# A helical minibinder against a LytTR family regulator

An arginine stands on one of the target's strands, offering both a positive charge and a long flank for other side chains to rest against. The target is a LytTR family two-component transcriptional regulator from Bacteroidota, and the binder is a helical protein of 68 residues. Every structure and outcome here is computed, not measured.

Target sequence: MTVLKIGVVEDELVIARTILNSLEELGYSHCGPAINYTEAVDMLDNDKPDLVLLDIQLAGRKDGFDVAEKINETYKIPFIFLTANSDFETIGRAKLVKPHAYIVKPFTKEELYAAIEIAFNNFTAHRSHTKPEKGASHQGRNFMFVKDGYVFRKIFFDELLYLESEANYVLLHLKSLKKIMVRSTINDFMEHLDPDRFVRIHRRFSVNVHFIEDIFPDEVSLQGHRLPIGKSFRDGLFNVLGIKHS

Starting binder: MTREERREKFRKEAYEMIKIYQKYFGVKVDKRLGFDLIIGLMGEFNVSLEDVLEVLDEVLEELEREAQ

That arginine is R183. Residues numbered up to 68 here are the binder's, and all higher numbers are the target's. Each variant is made from, and compared with, the best design so far.

## The first helix along Y169, M181 and R183

Per the model, binding after E13G and Y21A moves sharply downward from the start. E13 originally forms a salt bridge with R183 and a hydrogen bond with Y169, while Y21 rests against M181. The edits strip away both side chains, and the binder cannot be placed reliably. Glycine may also loosen the helix, but the two effects cannot be separated.

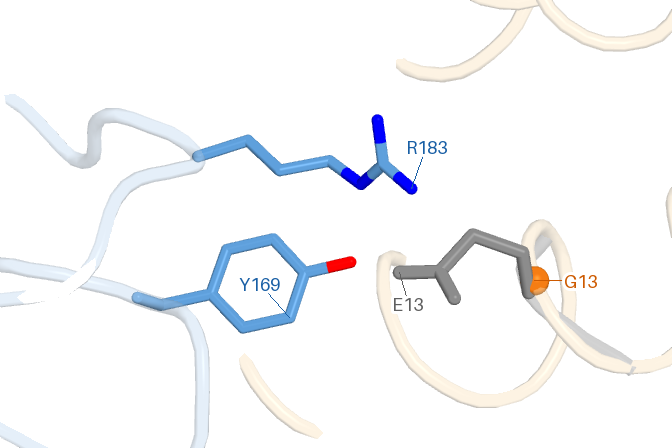
E13G beside target Y169 and R183, with the old side chain in gray, the new in orange and target residues in blue. In every panel, a dashed line is a polar contact in that particular model; the text goes by what most predictions agree on, which may be fewer bonds.

In the M17W variant, predicted recognition of the target is poorer. The flexible methionine lies against Y169 and R183, whereas tryptophan yields no dependable structure of the complex. Its rigid double ring may be hard to fit here.

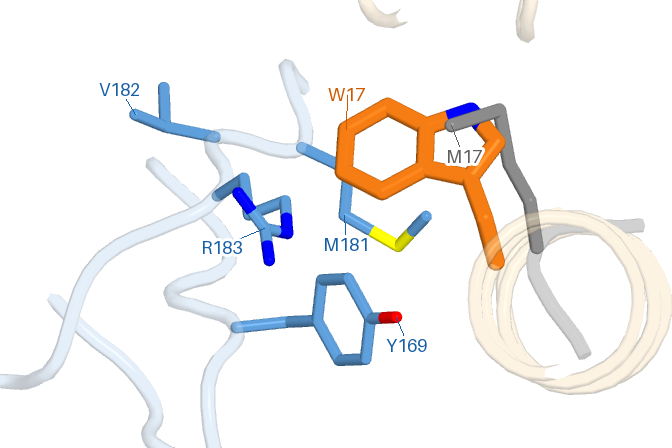
M17W among target Y169, M181, V182 and R183.

The model suggests that Y21Q leaves affinity lower than before. Tyrosine offers M181 an aromatic ring, a common partner for methionine. With glutamine the binder's placement is uncertain, perhaps because a small amide is a poor substitute for that surface.

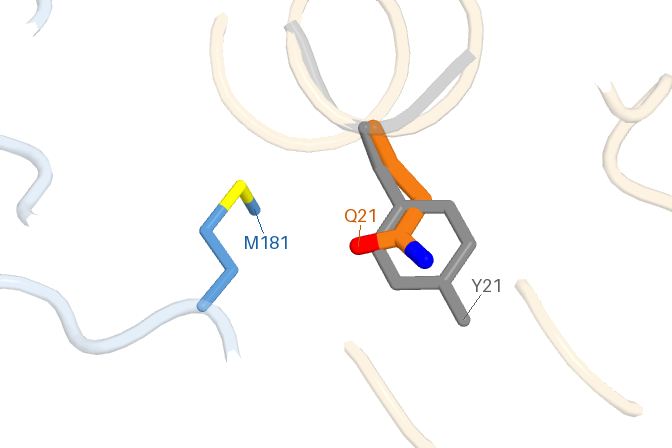
Y21Q next to target M181.

In terms of predicted binding, I20Y makes the binder inferior to the best design so far. Tyrosine keeps isoleucine's contacts with E166 and Y169 but trades M181 for A167. M17 gains a backbone hydrogen bond to Y169, while E16 leaves Y169 and Y24 loses its hydrogen bond to R204. The larger ring seems to disturb the fit along the helix.

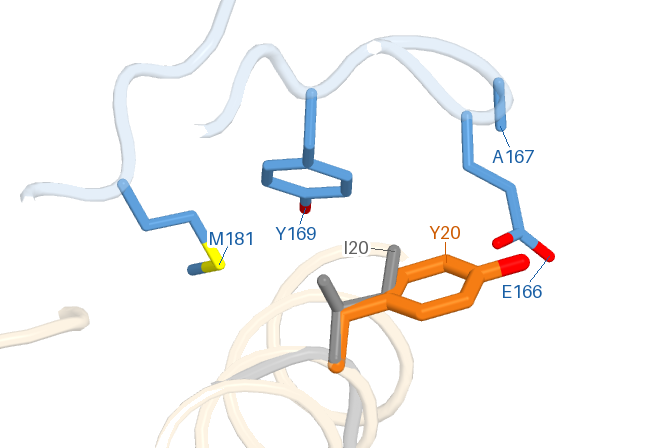
I20Y with target E166, A167, Y169 and M181.

In the E13D variant, the modelled bond with the target is about as strong as before. The binder shifts, and the shorter aspartate no longer lies along R183, but it keeps the salt bridge and meets Y169 through a backbone hydrogen bond. Charge appears to matter more than length. The edit is not carried forward.

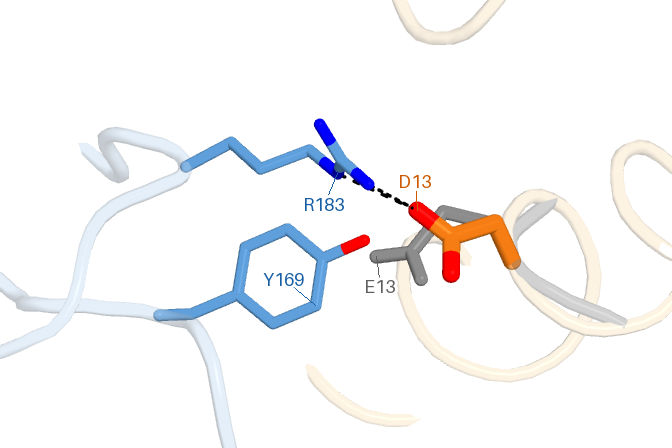
E13D beside target Y169 and R183.

## Around R183 and the L171–M181 patch

L41K on the binder sends predicted binding far down. Leucine, on the second helix, rests against R183, and with lysine the model finds no convincing arrangement. A likely cause is that a nonpolar contact gives way to a positive charge beside another positive charge.

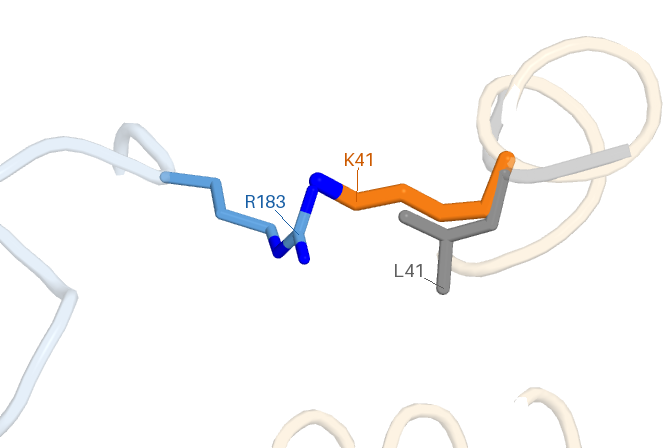
L41K next to target R183.

Per the model, binding after F25Y moves downward. F25, on the first helix, nestles against L171, K179 and M181. The tyrosine variant cannot be placed with confidence, possibly because a hydroxyl is costly to bury in this largely nonpolar patch.

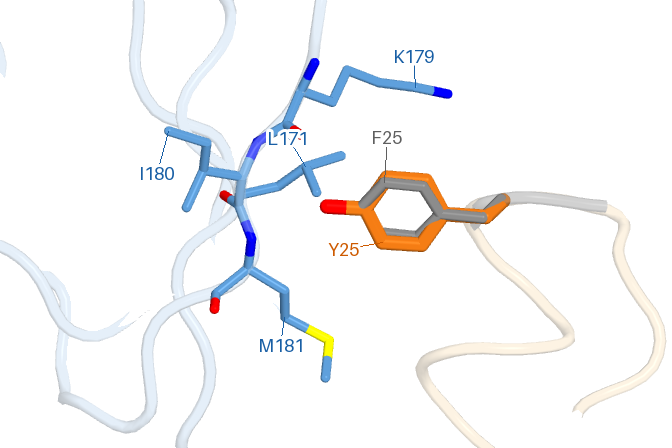
F25Y with target L171, K179, I180 and M181.

In the variant combining F25H and E44M, computed recognition is much poorer. Histidine puts a smaller, more polar ring on the same patch, and methionine removes the second helix's salt bridge from E44 to R183. No reliable complex emerges, and either loss could be responsible.

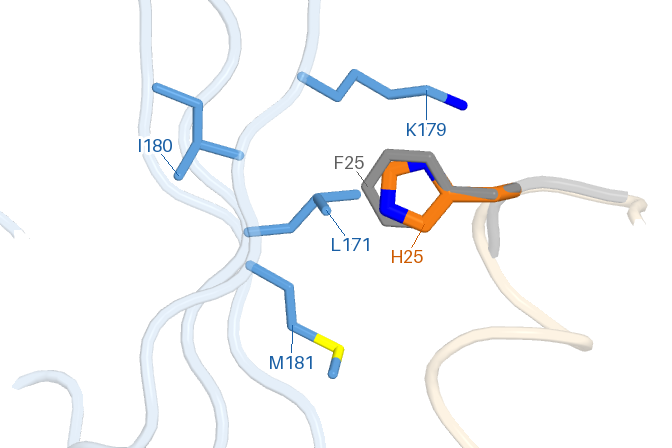
F25H with target L171, K179, I180 and M181.

The model suggests that E13Q leaves affinity lower than before. Glutamine has glutamate's length and can hydrogen-bond, but it cannot form the salt bridge to R183, and the binder's position becomes doubtful. Since aspartate is tolerated, the negative charge is probably what counts.

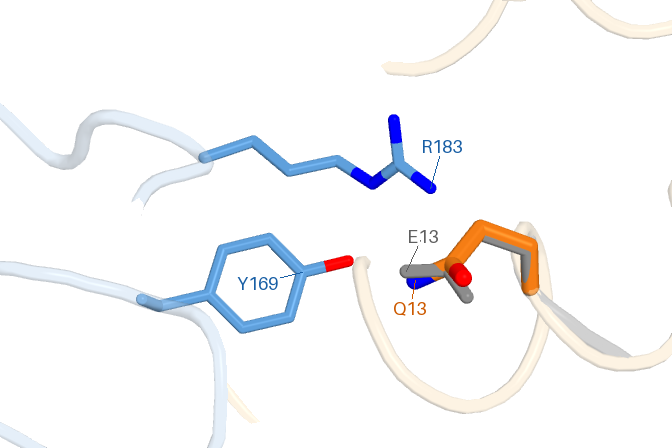
E13Q beside target Y169 and R183.

I20W together with M42T is expected to make the binder inferior to the best design so far. I20 originally touches E166, Y169 and M181, and M42, on the second helix, touches A114. The new contacts are too uncertain to read. Excess bulk at position 20 would agree with I20Y, though threonine may contribute.

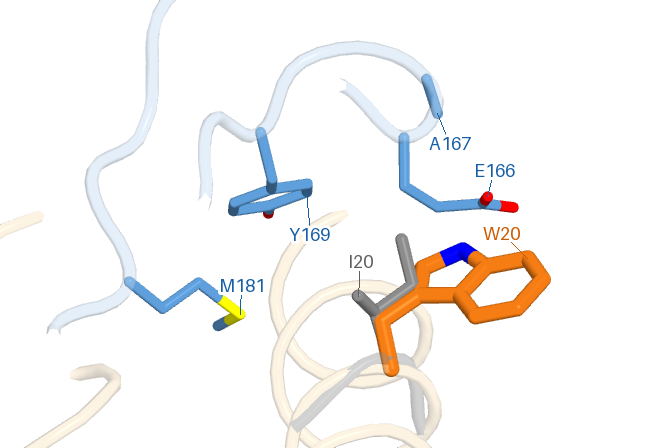
I20W with target E166, A167, Y169 and M181.

In the M17R variant, the predicted bond with the target is roughly as strong as before. Arginine stays against Y169 and exchanges R183 for M181 as the binder shifts. F25 loses M181, and D36 loses its backbone hydrogen bond with Y150. Set beside M17W, this suggests that position 17 suits a long, flexible chain. The starting design remains the best design so far.

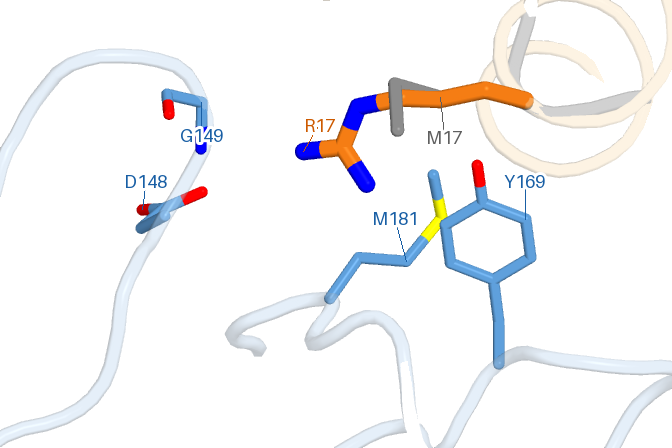
M17R with target D148, G149, Y169 and M181.

## The second helix at K95, K147 and Y150

D36P and G40D on the binder send predicted binding up. D36 touches Y150 and pairs with it backbone to backbone; proline gives up that hydrogen bond and sits against the loop at G149 and Y150. G40 has only a backbone hydrogen bond to K147, whereas D40 forms salt bridges with K95 and K147. The binder shifts, bringing F35 onto F88 while I20 leaves M181 and I39 leaves Y150.

An acid between lysines is a plausible source of the gain, but neither edit is tested alone. Both are carried forward.

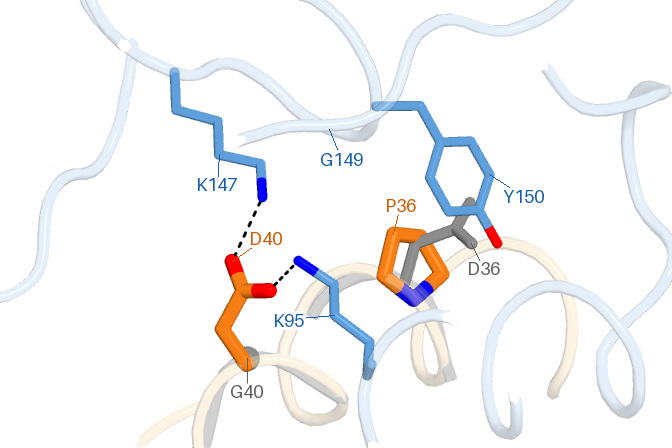
D36P and G40D with target K95, K147, G149 and Y150.

## The strands around E166 and the helix at F88

Per the model, binding after Y24W moves upward relative to the best design so far. On the first helix, tyrosine touches E164, E166 and L171 and hydrogen-bonds to E166 and R204. Tryptophan gives up those hydrogen bonds, keeps the backbone one to K179, and spreads over S165, E166, Y169, V170, L171 and M181. Broader coverage of the strands apparently outweighs the lost polar contacts. W24 is carried forward with P36 and D40.

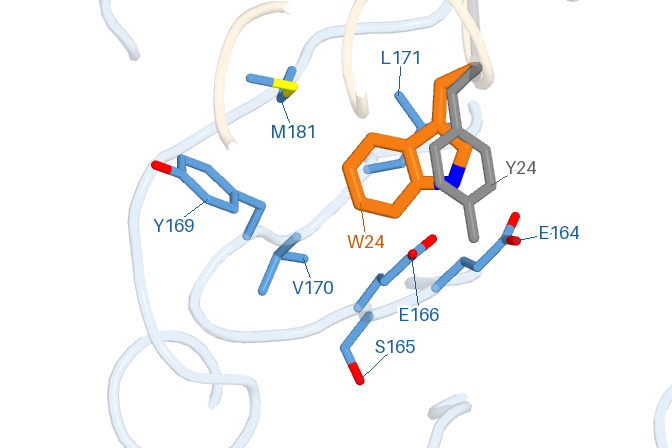
Y24W with target E164, S165, E166, Y169, V170, L171 and M181.

In the variant with F35L and L41K, predicted recognition is far poorer. F35 reaches from the second helix to F88 and I91, while leucine finds no lasting contact. K41 still lies against R183, bringing like charges together. Elsewhere some contacts form and others break, including E13's close fit along R183. L41K is already very damaging alone, so the cost of F35L is unknown.

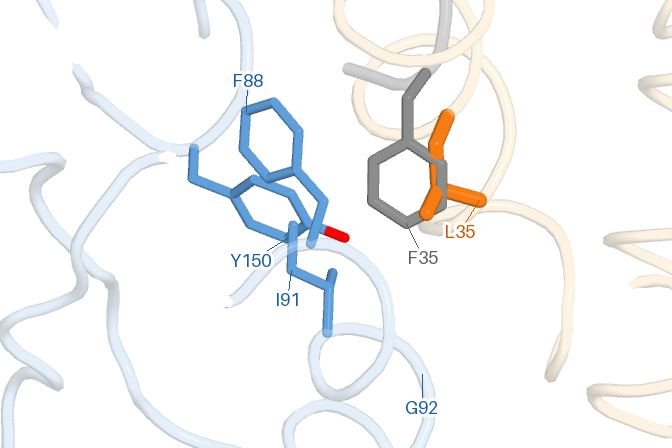
F35L with target F88, I91, G92 and Y150.

The model suggests that W24R with F35Y leaves affinity much lower than before. R24 forms salt bridges with E164 and E166 and retains L171 and the backbone bond to K179, but it loses most of tryptophan's coverage and approaches the positive R204. In the shifted complex, Y35 keeps F88 and swaps I91 for Y150. New salt bridges evidently do not guarantee a gain, although the blame cannot be divided between the edits.

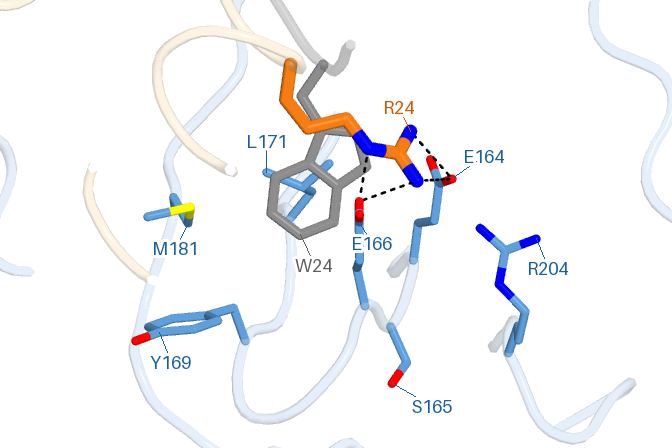
W24R with target E164, S165, E166, Y169, L171, M181 and R204.

In terms of modelled binding, K31R puts the binder on par with the best design so far. Both side chains lean on F88 from the second helix, and both are long and positive, which probably makes them interchangeable. K31 stays.

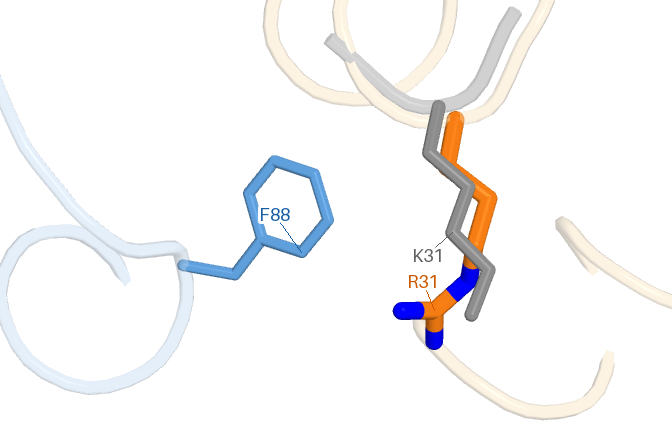
K31R next to target F88.

## The side chains around M181

In the variant with I20V and F25Y, the computed bond with the target is weaker. Valine keeps E166 and Y169 and adds M181, and M17 gains a backbone hydrogen bond to Y169. Y25 loses I180 but hydrogen-bonds to the backbone of K179 and M181. Those bonds may not repay the cost of taking a hydroxyl out of water. That would agree with F25Y alone, though valine's share is unknown.

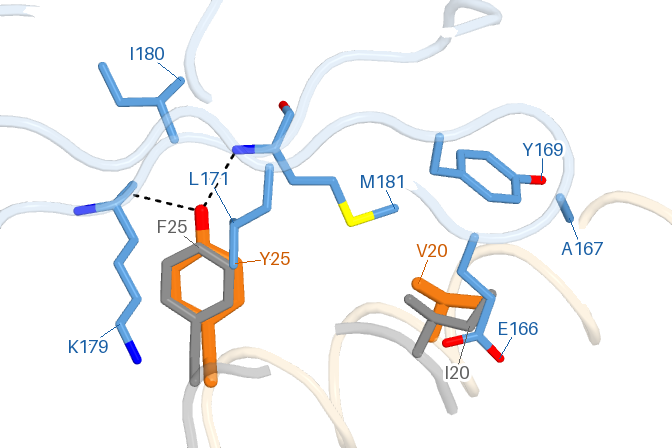
I20V and F25Y with target E166, A167, Y169, L171, K179, I180 and M181.

Y21F on the binder sends predicted binding down. Both rings rest against M181, so the contacts do not explain why losing the hydroxyl matters.

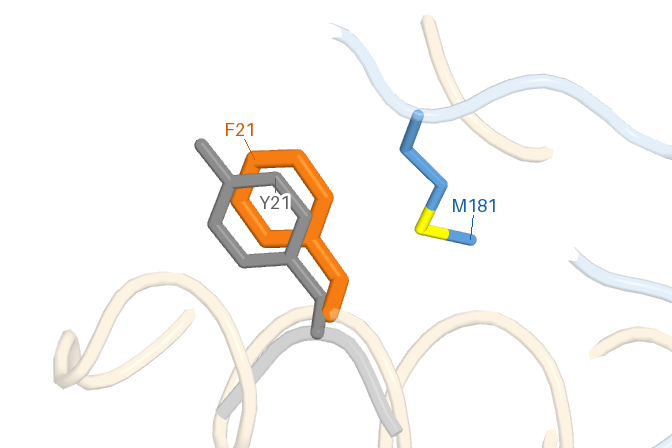
Y21F next to target M181.

## The whole interface

The best design overall carries Y24W, D36P and G40D. It is predicted to bind far better than the start, and its interface is modelled with confidence. The second and third helices now meet a helical stretch of the target: K31, F35 and L53 touch F88, M42 touches L96, and L49 touches E89 and G92.

Final binder: MTREERREKFRKEAYEMIKIYQKWFGVKVDKRLGFPLIIDLMGEFNVSLEDVLEVLDEVLEELEREAQ

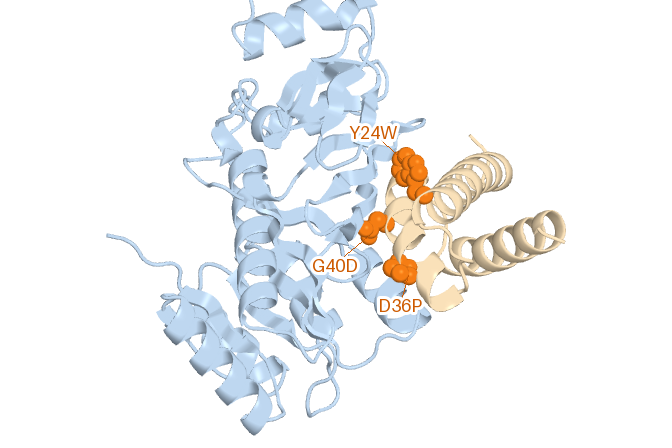
The final complex, with the target in pale blue, the binder in pale orange and the side chains changed by Y24W, D36P and G40D as orange spheres.

Around target R183, the predictions favor an acid at binder position 13, a long flexible chain at 17 and nonpolar leucine at 41, with E44 supplying another salt bridge. Over the strands bearing L171 and M181, they favor tryptophan at 24, phenylalanine at 25, tyrosine at 21 and compact isoleucine at 20. On the second helix, they favor proline at 36 against the Y150 loop together with aspartate at 40 between K95 and K147, while F35 rests on F88 and I91.

They argue against a positive charge at 41, a neutral residue at 13, bulky rings at 17 or 20, polar rings at 25 and replacing the tyrosine at 21. On the less certain evidence of a paired edit, they also disfavor trading the broad ring at 24 for arginine.